The target was a cobaltochelatase subunit, or possibly one domain of it, from an unclassified Candidatus Accumulibacter.

Target sequence: MQPATVVGLQQWAAHVTLDERVLAYAVAIVRASRDTPGLASGAGPRGPIALVRAARARALIGGRGFATPDDVKAVALPALRHRVTPTAEAEIEGLTADELLHSLLERVPAPRL

Starting antibody Fv, with the heavy and light chains each numbered sequentially: VH: QVQLTESGPGLVAPSQSLSITCTVSGFSLTSYSVHWVRQPPGKGLEWLVVIWSDGTTNYNSALKSRLSISKDNSKSQVFLKMNSLQTDDTAMYYCARQSAMEYWGQGTTLTVSS VL: DIELTQSPATLSVTPGDSVSLSCRASQSVYDKLHWYQQKSHESPRLLIKYADELESGIPSRFSGSGSGTDFTLSINSVETEDFGMYFCQQSIRLPVTFGGGTKLEIK

Structure prediction before any mutation:
């Protein structure tokens, strides 16, 4: 995929509708990452932005003009796995960021639209 | 209301393959993970595999060489395949929703017998 | 793999008694510990999730406590429908593992 094509897709994704409840869901996931035992640091303030951008891109690729909670959930691991850090204790016990994120995502309720 | 229902062959000969289907209703497979768990008669529960909402999977490593899981989101179906069956694979097979397994199917019995 | 050890293996009680069932993990599972009831010829039923959260539709006589490695399921004033098997399960680490169970039976 050429760079100009990627920029074009990113610009079109910005027009994908995002319900305020879907945005709140993305924020809730990022907030939960800062309150999850086993994570020494959670995702920072750019975390919700990254989730929203990836969710809009997923919706666009799927032929939709709106992002859903499912879009946010689907992109959450790839968007956040490098934005969180397990504690030293968790690492010694062999826990991974993916395991901690799976557990976190199952506990954060998705909105109903 | 949330439901999961397993369906499978019932009786299978050793060395053959199992294919069982979990049909779900009341929720979308793009929103929730589904796990497979088995229980031999009179024994405890053994986790087999999970398929996450995004379609990624994780297997019980003791069984990974014989298992595969897939799903069809539009049909609300999850498929479990297990190869090279032996008699000690005889068990009730359940599908369940999420890692805190809040909903379970009623189970389908697999008997592996010659 | 995280081993879950349940004790006692069998608990014989009279209806109306209050009981506690123990689950010990081989390493910390934080609060990702869940409790199930299973009656003969039935699927497991979730009672308590995340150590202490009562599942919707479960009677308030059930409660959970603990964190890390030591967990307790408590039943206040056991009723006749409570007899059966009880399992704990952890969801912090793959593979998901279950305890061996505690059988709650009528004395």

All structures and binding effects described here were predicted by computation, and none was measured experimentally.

With light V96F, the overall complex was predicted to be more tightly bound than the starting one. Neither valine nor phenylalanine at this CDR-L3 position made a lasting contact with the target, and nearby light Arg93 lost its packing against target Gly94. The contacts did not explain the gain, although the larger ring may have supported the loop from within. This candidate became the working design.

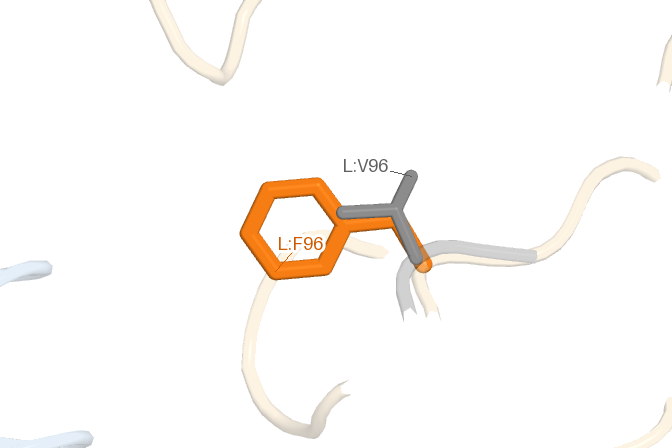
Light V96F, with the old side chain in gray and the new in orange; target residues, blue in the close-ups, are too distant to appear here. Dashes in these pictures mark polar contacts in a single prediction; the discussion ignores those that don't recur across predictions.

In the heavy T56S and light Y50D/L94Q variant, predicted recognition of the target was better. Heavy position 56, in CDR-H2, only grazed target His102 with either residue. In CDR-L2, Asp50 gave up the packing of Tyr50 against target Arg107, and light Asp31 and Glu53 lost their salt bridges to that arginine. In CDR-L3, Gln94 merely brushed target Glu99, where Leu94 had made a backbone hydrogen bond. Light Arg93 regained target Gly94, but the changes were mostly losses and left the improvement unexplained. All three replacements were carried forward.

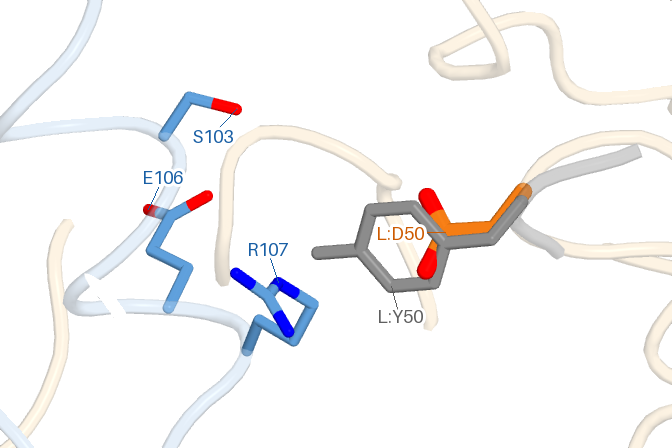
Light Y50D with target Ser103, Glu106 and Arg107.

Engagement of the target by the heavy S53L/D54S and light I92M variant was predicted to wane sharply. In CDR-H2, Leu53 lay against target Lys73 and Ala74, whereas Ser53 had only skimmed Lys73, but Ser54 lost the contact that Asp54 had with Ala74. In CDR-L3, Met92 rested on target Leu95 as isoleucine had. Added bulk, the lost aspartate or the more flexible methionine could each have contributed, and none was kept.

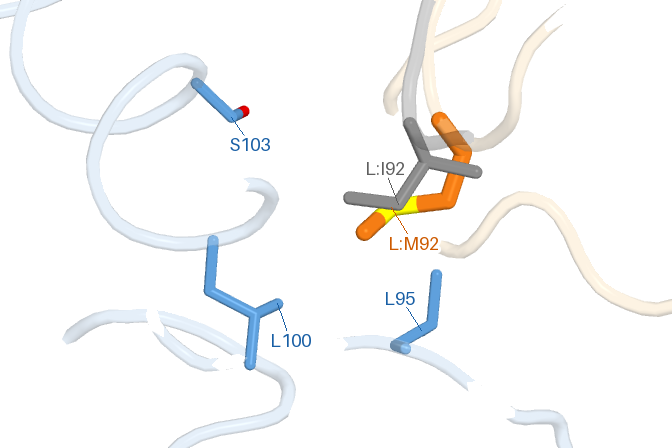
Light I92M with target Leu95, Leu100 and Ser103.

Between the working design and the light Y30W candidate, the better predicted binder was the working design, by a wide margin. Tyr30, in CDR-L1, sat against target loop residues Pro37, Gly38 and Leu95. Tryptophan retained these contacts and also reached target Glu89, while light Arg93 lost target Gly94. The larger ring may have fitted this surface poorly despite touching more of it, and tyrosine was retained.

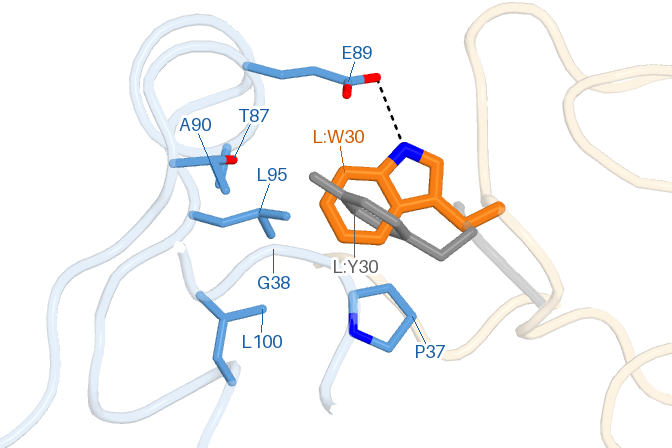
Light Y30W with target residues including Pro37, Gly38, Glu89 and Leu95.

With heavy S99K, the modelled complex seemed far more loosely bound. Ser99, in CDR-H3, had hydrogen-bonded to target Glu106 through both backbone and side chain, whereas the lysine variant could not be placed reliably on the target. A positive charge might seem to suit a glutamate, but this site probably needed a short hydroxyl side chain and lacked room for lysine. Serine stayed.

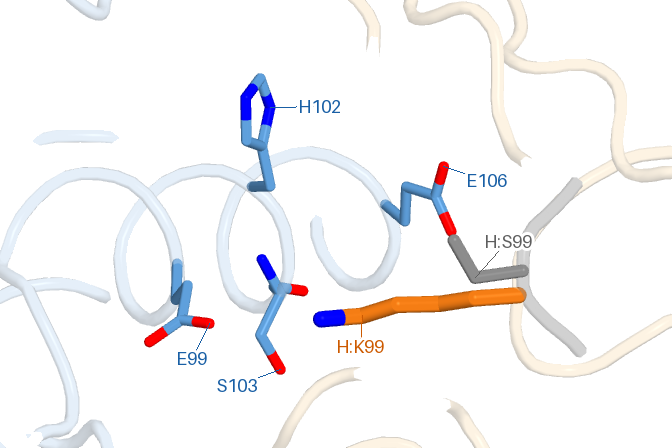
Heavy S99K with target Glu99, His102, Ser103 and Glu106.

In the heavy S56T and light Q94R variant, computed recognition of the target improved. The restored heavy Thr56 had no persistent contact, where serine had grazed target His102. Light Arg94, unlike the marginally engaged glutamine, lay along target Glu99, made a backbone hydrogen bond with it and hydrogen-bonded to His102. A long, positive hydrogen-bond donor plausibly suited this acidic part of the helix, although the replacement was not tested alone. Both changes entered the working design.

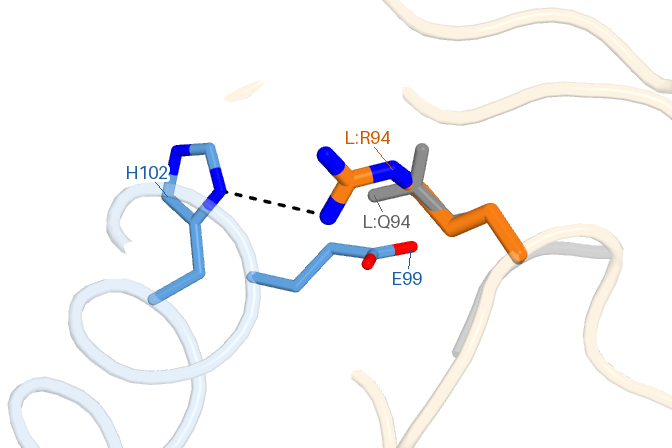
Light Q94R with target Glu99 and His102.

Engagement of the target by the heavy T56S and light D50Y variant was predicted to persist essentially unchanged. Heavy position 56 stayed clear of the target. Light Tyr50 recovered the packing against target Arg107 that aspartate lacked, and the light Asp31 salt bridge to Arg107 returned, but light Arg94 lost its hydrogen bonds to target Glu99 and His102. With no net advantage, the candidate was not adopted.

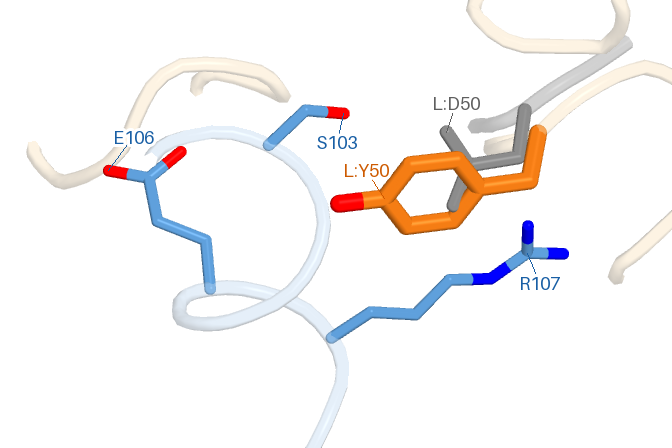
Light D50Y with target Ser103, Glu106 and Arg107.

Of the working design and the heavy W52N/D54N variant, the working design was expected to bind far better. In CDR-H2, Trp52 had rested against target His102 and Asp54 against target Ala74, but the variant yielded no dependable binding arrangement. Asparagine could hardly supply the broad aromatic face of tryptophan, though the simultaneous loss of the aspartate's charge may also have mattered. Both original residues remained.

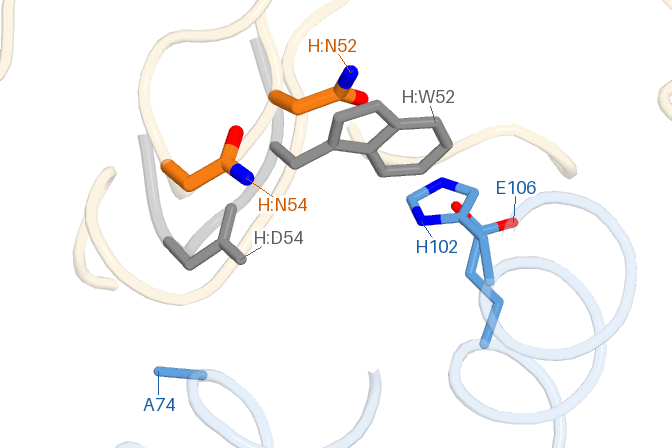
Heavy W52N/D54N with target Ala74, His102 and Glu106.

With light D50Y alone, the complex seemed about as tightly bound in the prediction. Tyrosine again lay against target Arg107 and the light Asp31 salt bridge re-formed, this time with the hydrogen bonds of light Arg94 intact. These added contacts brought no evident benefit, and the working design kept Asp50. The similar outcome with and without heavy T56S suggested that position 56 mattered little, pointing to Arg94 as the likelier source of the earlier gain.

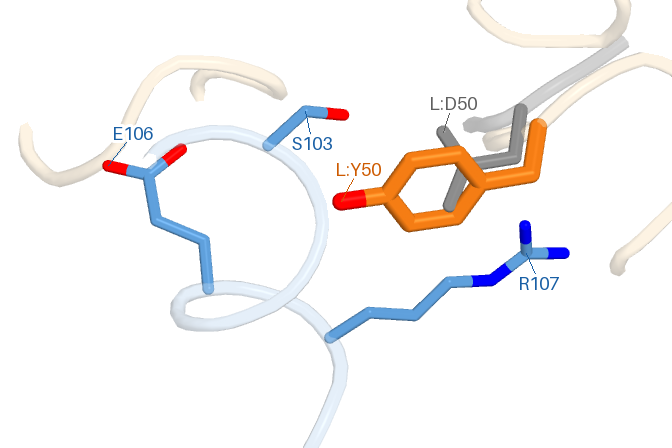
Light D50Y, as a single replacement, with target Ser103, Glu106 and Arg107.

In the heavy D54E and light Y30V/I92F variant, predicted recognition of the target was much poorer. Heavy Glu54 exchanged the contact with target Ala74 for a hydrogen bond to target His102, and light Arg94 gained a salt bridge to target Glu99. Light Phe92 still met target Leu95, but light Val30 reached only target Pro37, abandoning Gly38 and Leu95. The new polar contacts may not have compensated for losing the tyrosine's coverage, though the three effects could not be separated. The candidate was set aside.

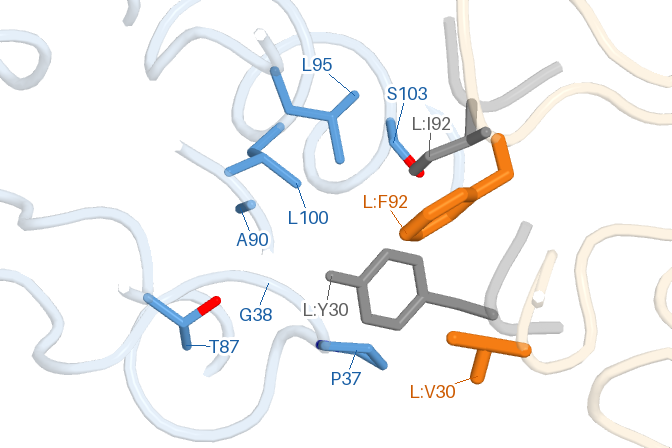
Light Y30V/I92F with target residues including Pro37, Gly38 and Leu95.

Modelled engagement of the target by the heavy D54I/N58W and light R93Y variant fell steeply. Previously, heavy Asp54 had contacted target Ala74, heavy Asn58 in CDR-H2 had brushed target His102, and light Arg93 had leaned on target Leu95. The variant's position on the target was too uncertain for new contacts to be assigned. Exchanging three polar residues for more hydrophobic ones may have disturbed both ends of the interface, and none was adopted.

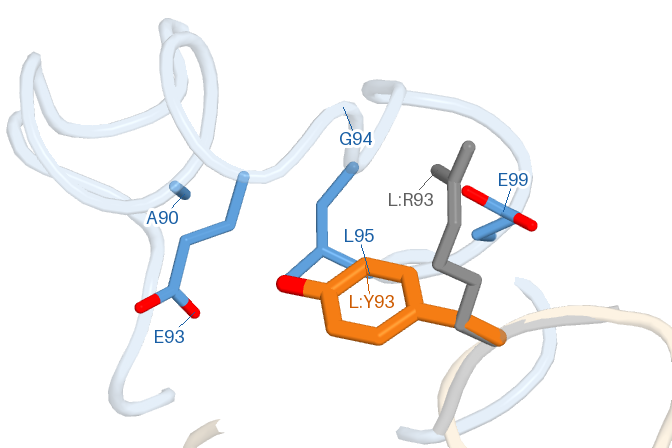
Light R93Y, laid onto the working design's pose, with target Ala90, Glu93, Gly94, Leu95 and Glu99.

Between the working design and the heavy T30Y and light R93N candidate, the prediction strongly favored the working design, which was retained. Heavy Thr30, in CDR-H1, had hydrogen-bonded to target Asp70, and light Arg93 had lain against target Leu95. No trustworthy complex emerged for the candidate. Tyrosine would hold its hydroxyl much farther out than threonine, and asparagine lacks arginine's reach and charge, so either could have been responsible.

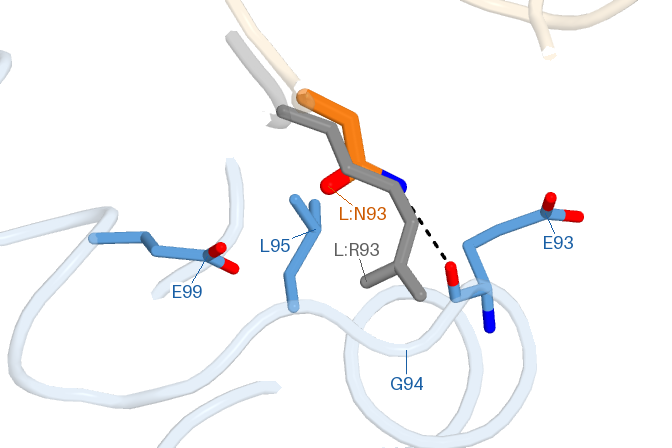
Light R93N with target Glu93, Gly94, Leu95 and Glu99.

With heavy W52Y and light Y30K, the complex was predicted to be much more loosely bound, and its geometry was uncertain. The replacements shrank the ring that had met target His102 and substituted a flexible, charged chain for the ring covering target Pro37, Gly38 and Leu95. Both sites may have depended on aromatic surfaces of a particular size, but their contributions were not isolated. The working design was unchanged.

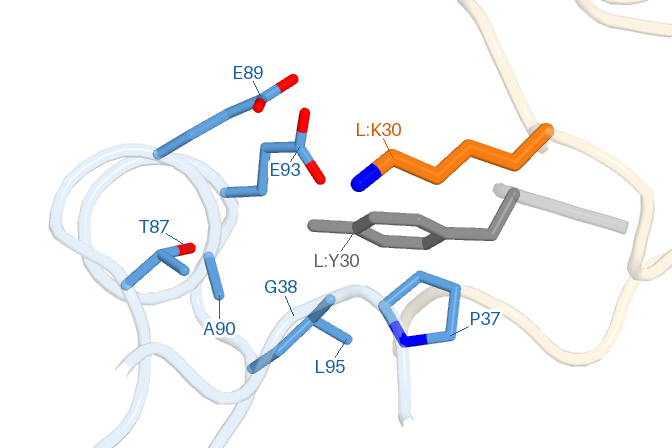
Light Y30K with target residues including Pro37, Gly38, Glu93 and Leu95.

In the light K32V/D50Y variant, recognition of the target was computed to be better. Lys32, in CDR-L1, had placed a positive charge close to target Arg107, whereas the neutral valine lightly touched Arg107 and target Ser103. Tyr50 again lay against Arg107, and the light Asp31 salt bridge returned. Because D50Y alone had made no appreciable difference, the gain was attributable to K32V, at least alongside Tyr50, probably through relief of charge repulsion. Both replacements were carried forward.

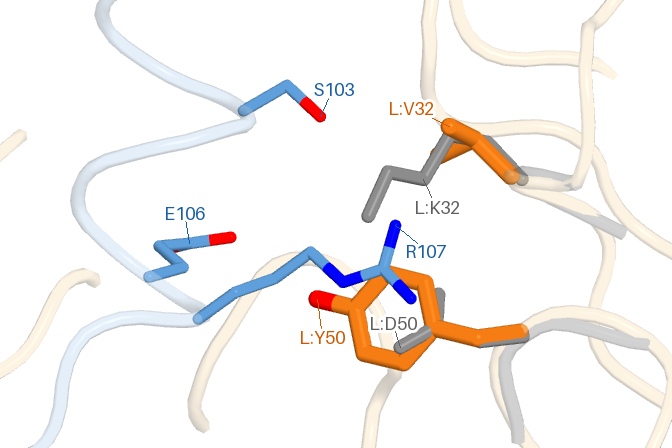
Light K32V/D50Y with target Ser103, Glu106 and Arg107.

Engagement of the target by the light D31S/Y50F/R93N variant was expected to weaken greatly. Asp31, in CDR-L1, had formed a salt bridge with target Arg107, against which Tyr50 rested. Arg93 had hydrogen-bonded to the backbone of target Glu93 and lain along target Gly94, Leu95 and Glu99. The variant could not be positioned with confidence and was not kept. Since earlier working designs had managed without the Asp31 bridge or a ring at position 50, R93N was a plausible but unproven cause.

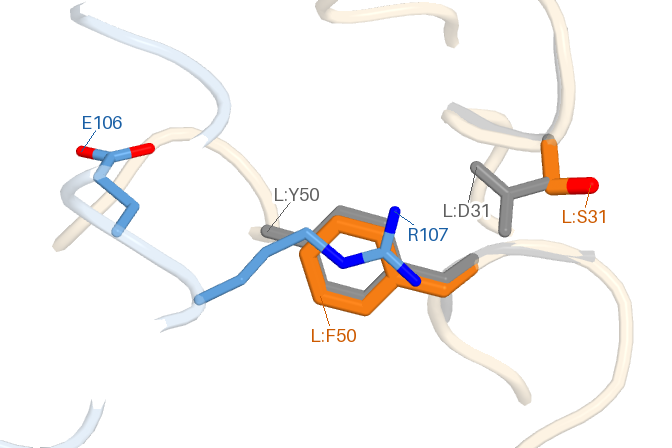
Light D31S/Y50F, laid onto the working design's pose, with target Glu106 and Arg107.

Of the working design and the heavy S31V and light I92F variant, the far better predicted binder was the working design. In CDR-H1, Val31 touched target Asp70 and Lys73 without the hydrogen bonds that serine had made to them. Light Phe92 added target Pro37 to its contact with Leu95, and the antibody shifted on the target. Light Arg93 and Arg94 gained salt bridges to target Glu93 and Glu99, respectively, but heavy Thr30 lost its bond to Asp70, heavy Asp54 left target Ala74, and light Gln27 left Glu93. The loss of heavy-chain anchoring may have outweighed the gains, and the candidate was dropped.

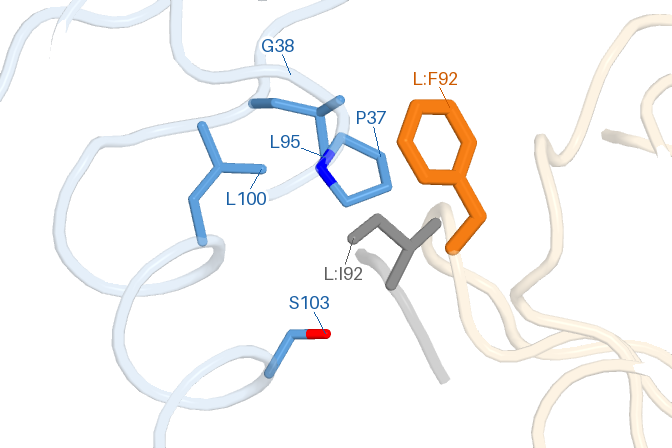
Light I92F with target Pro37, Gly38, Leu95, Leu100 and Ser103.

With heavy S33R and light D31W/R93N, the modelled complex seemed far more loosely bound, and no reliable arrangement was found. Heavy Ser33, in CDR-H1, had hydrogen-bonded to target Glu106, light Asp31 had paired with target Arg107, and light Arg93 had spanned the target's Glu93 to Leu95 stretch. Arginine and tryptophan may have crowded sites occupied by short polar residues, although R93N again confounded the interpretation. These replacements were not retained.

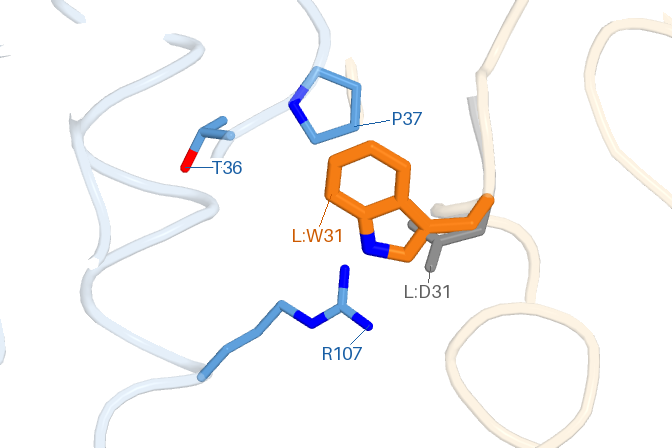
Light D31W, laid onto the working design's pose, with target Thr36, Pro37 and Arg107.

The best design overall carried light K32V/L94R/V96F and the original heavy chain. It was predicted to bind far better than the starting antibody, with a confidently modelled interface.

Final sequence: VH: QVQLTESGPGLVAPSQSLSITCTVSGFSLTSYSVHWVRQPPGKGLEWLVVIWSDGTTNYNSALKSRLSISKDNSKSQVFLKMNSLQTDDTAMYYCARQSAMEYWGQGTTLTVSS VL: DIELTQSPATLSVTPGDSVSLSCRASQSVYDVLHWYQQKSHESPRLLIKYADELESGIPSRFSGSGSGTDFTLSINSVETEDFGMYFCQQSIRRPFTFGGGTKLEIK

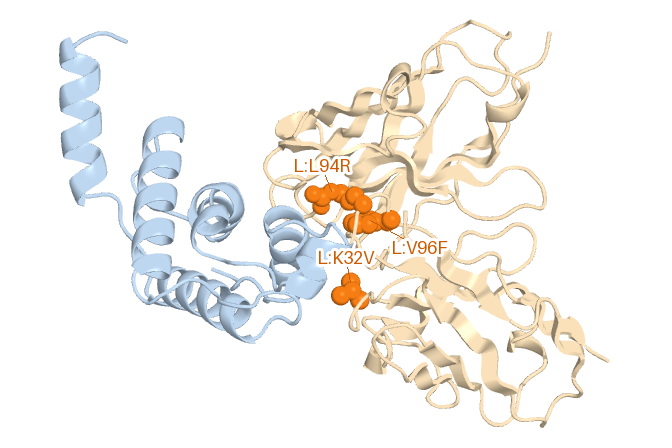
The final complex, with the target in pale blue, the antibody in pale orange and side chains that differ from the start as orange spheres.

Overall, the predictions favored small hydroxyl side chains facing the target's acidic helical residues: heavy Thr30 and Ser31 at Asp70, and heavy Ser33 and Ser99 at Glu106, supported by heavy Gln98. They favored keeping heavy Trp52 against target His102, heavy Asp54 beside target Ala74, and light Tyr30 and Ile92 on the patch around target Leu95. Arginines at light 93 and 94 suited the region from target Glu93 to His102, and phenylalanine at light 96 helped without a direct contact. Near target Arg107, a neutral valine at light 32 was preferred to lysine. Light Asp31, Tyr50 and Glu53 surrounded that arginine in the final design, although position 50 had also tolerated aspartate.

The clearest changes to avoid were lysine at heavy 99 and tryptophan at light 30, each predicted to be very damaging alone. Every candidate that replaced heavy Thr30, Ser31, Ser33, Trp52 or Asp54, or light Asp31, Ile92 or Arg93, also fared much worse, but always with other replacements present. The predictions thus favored preserving close-fitting polar and aromatic contacts and removing like-charge repulsion over adding bulk.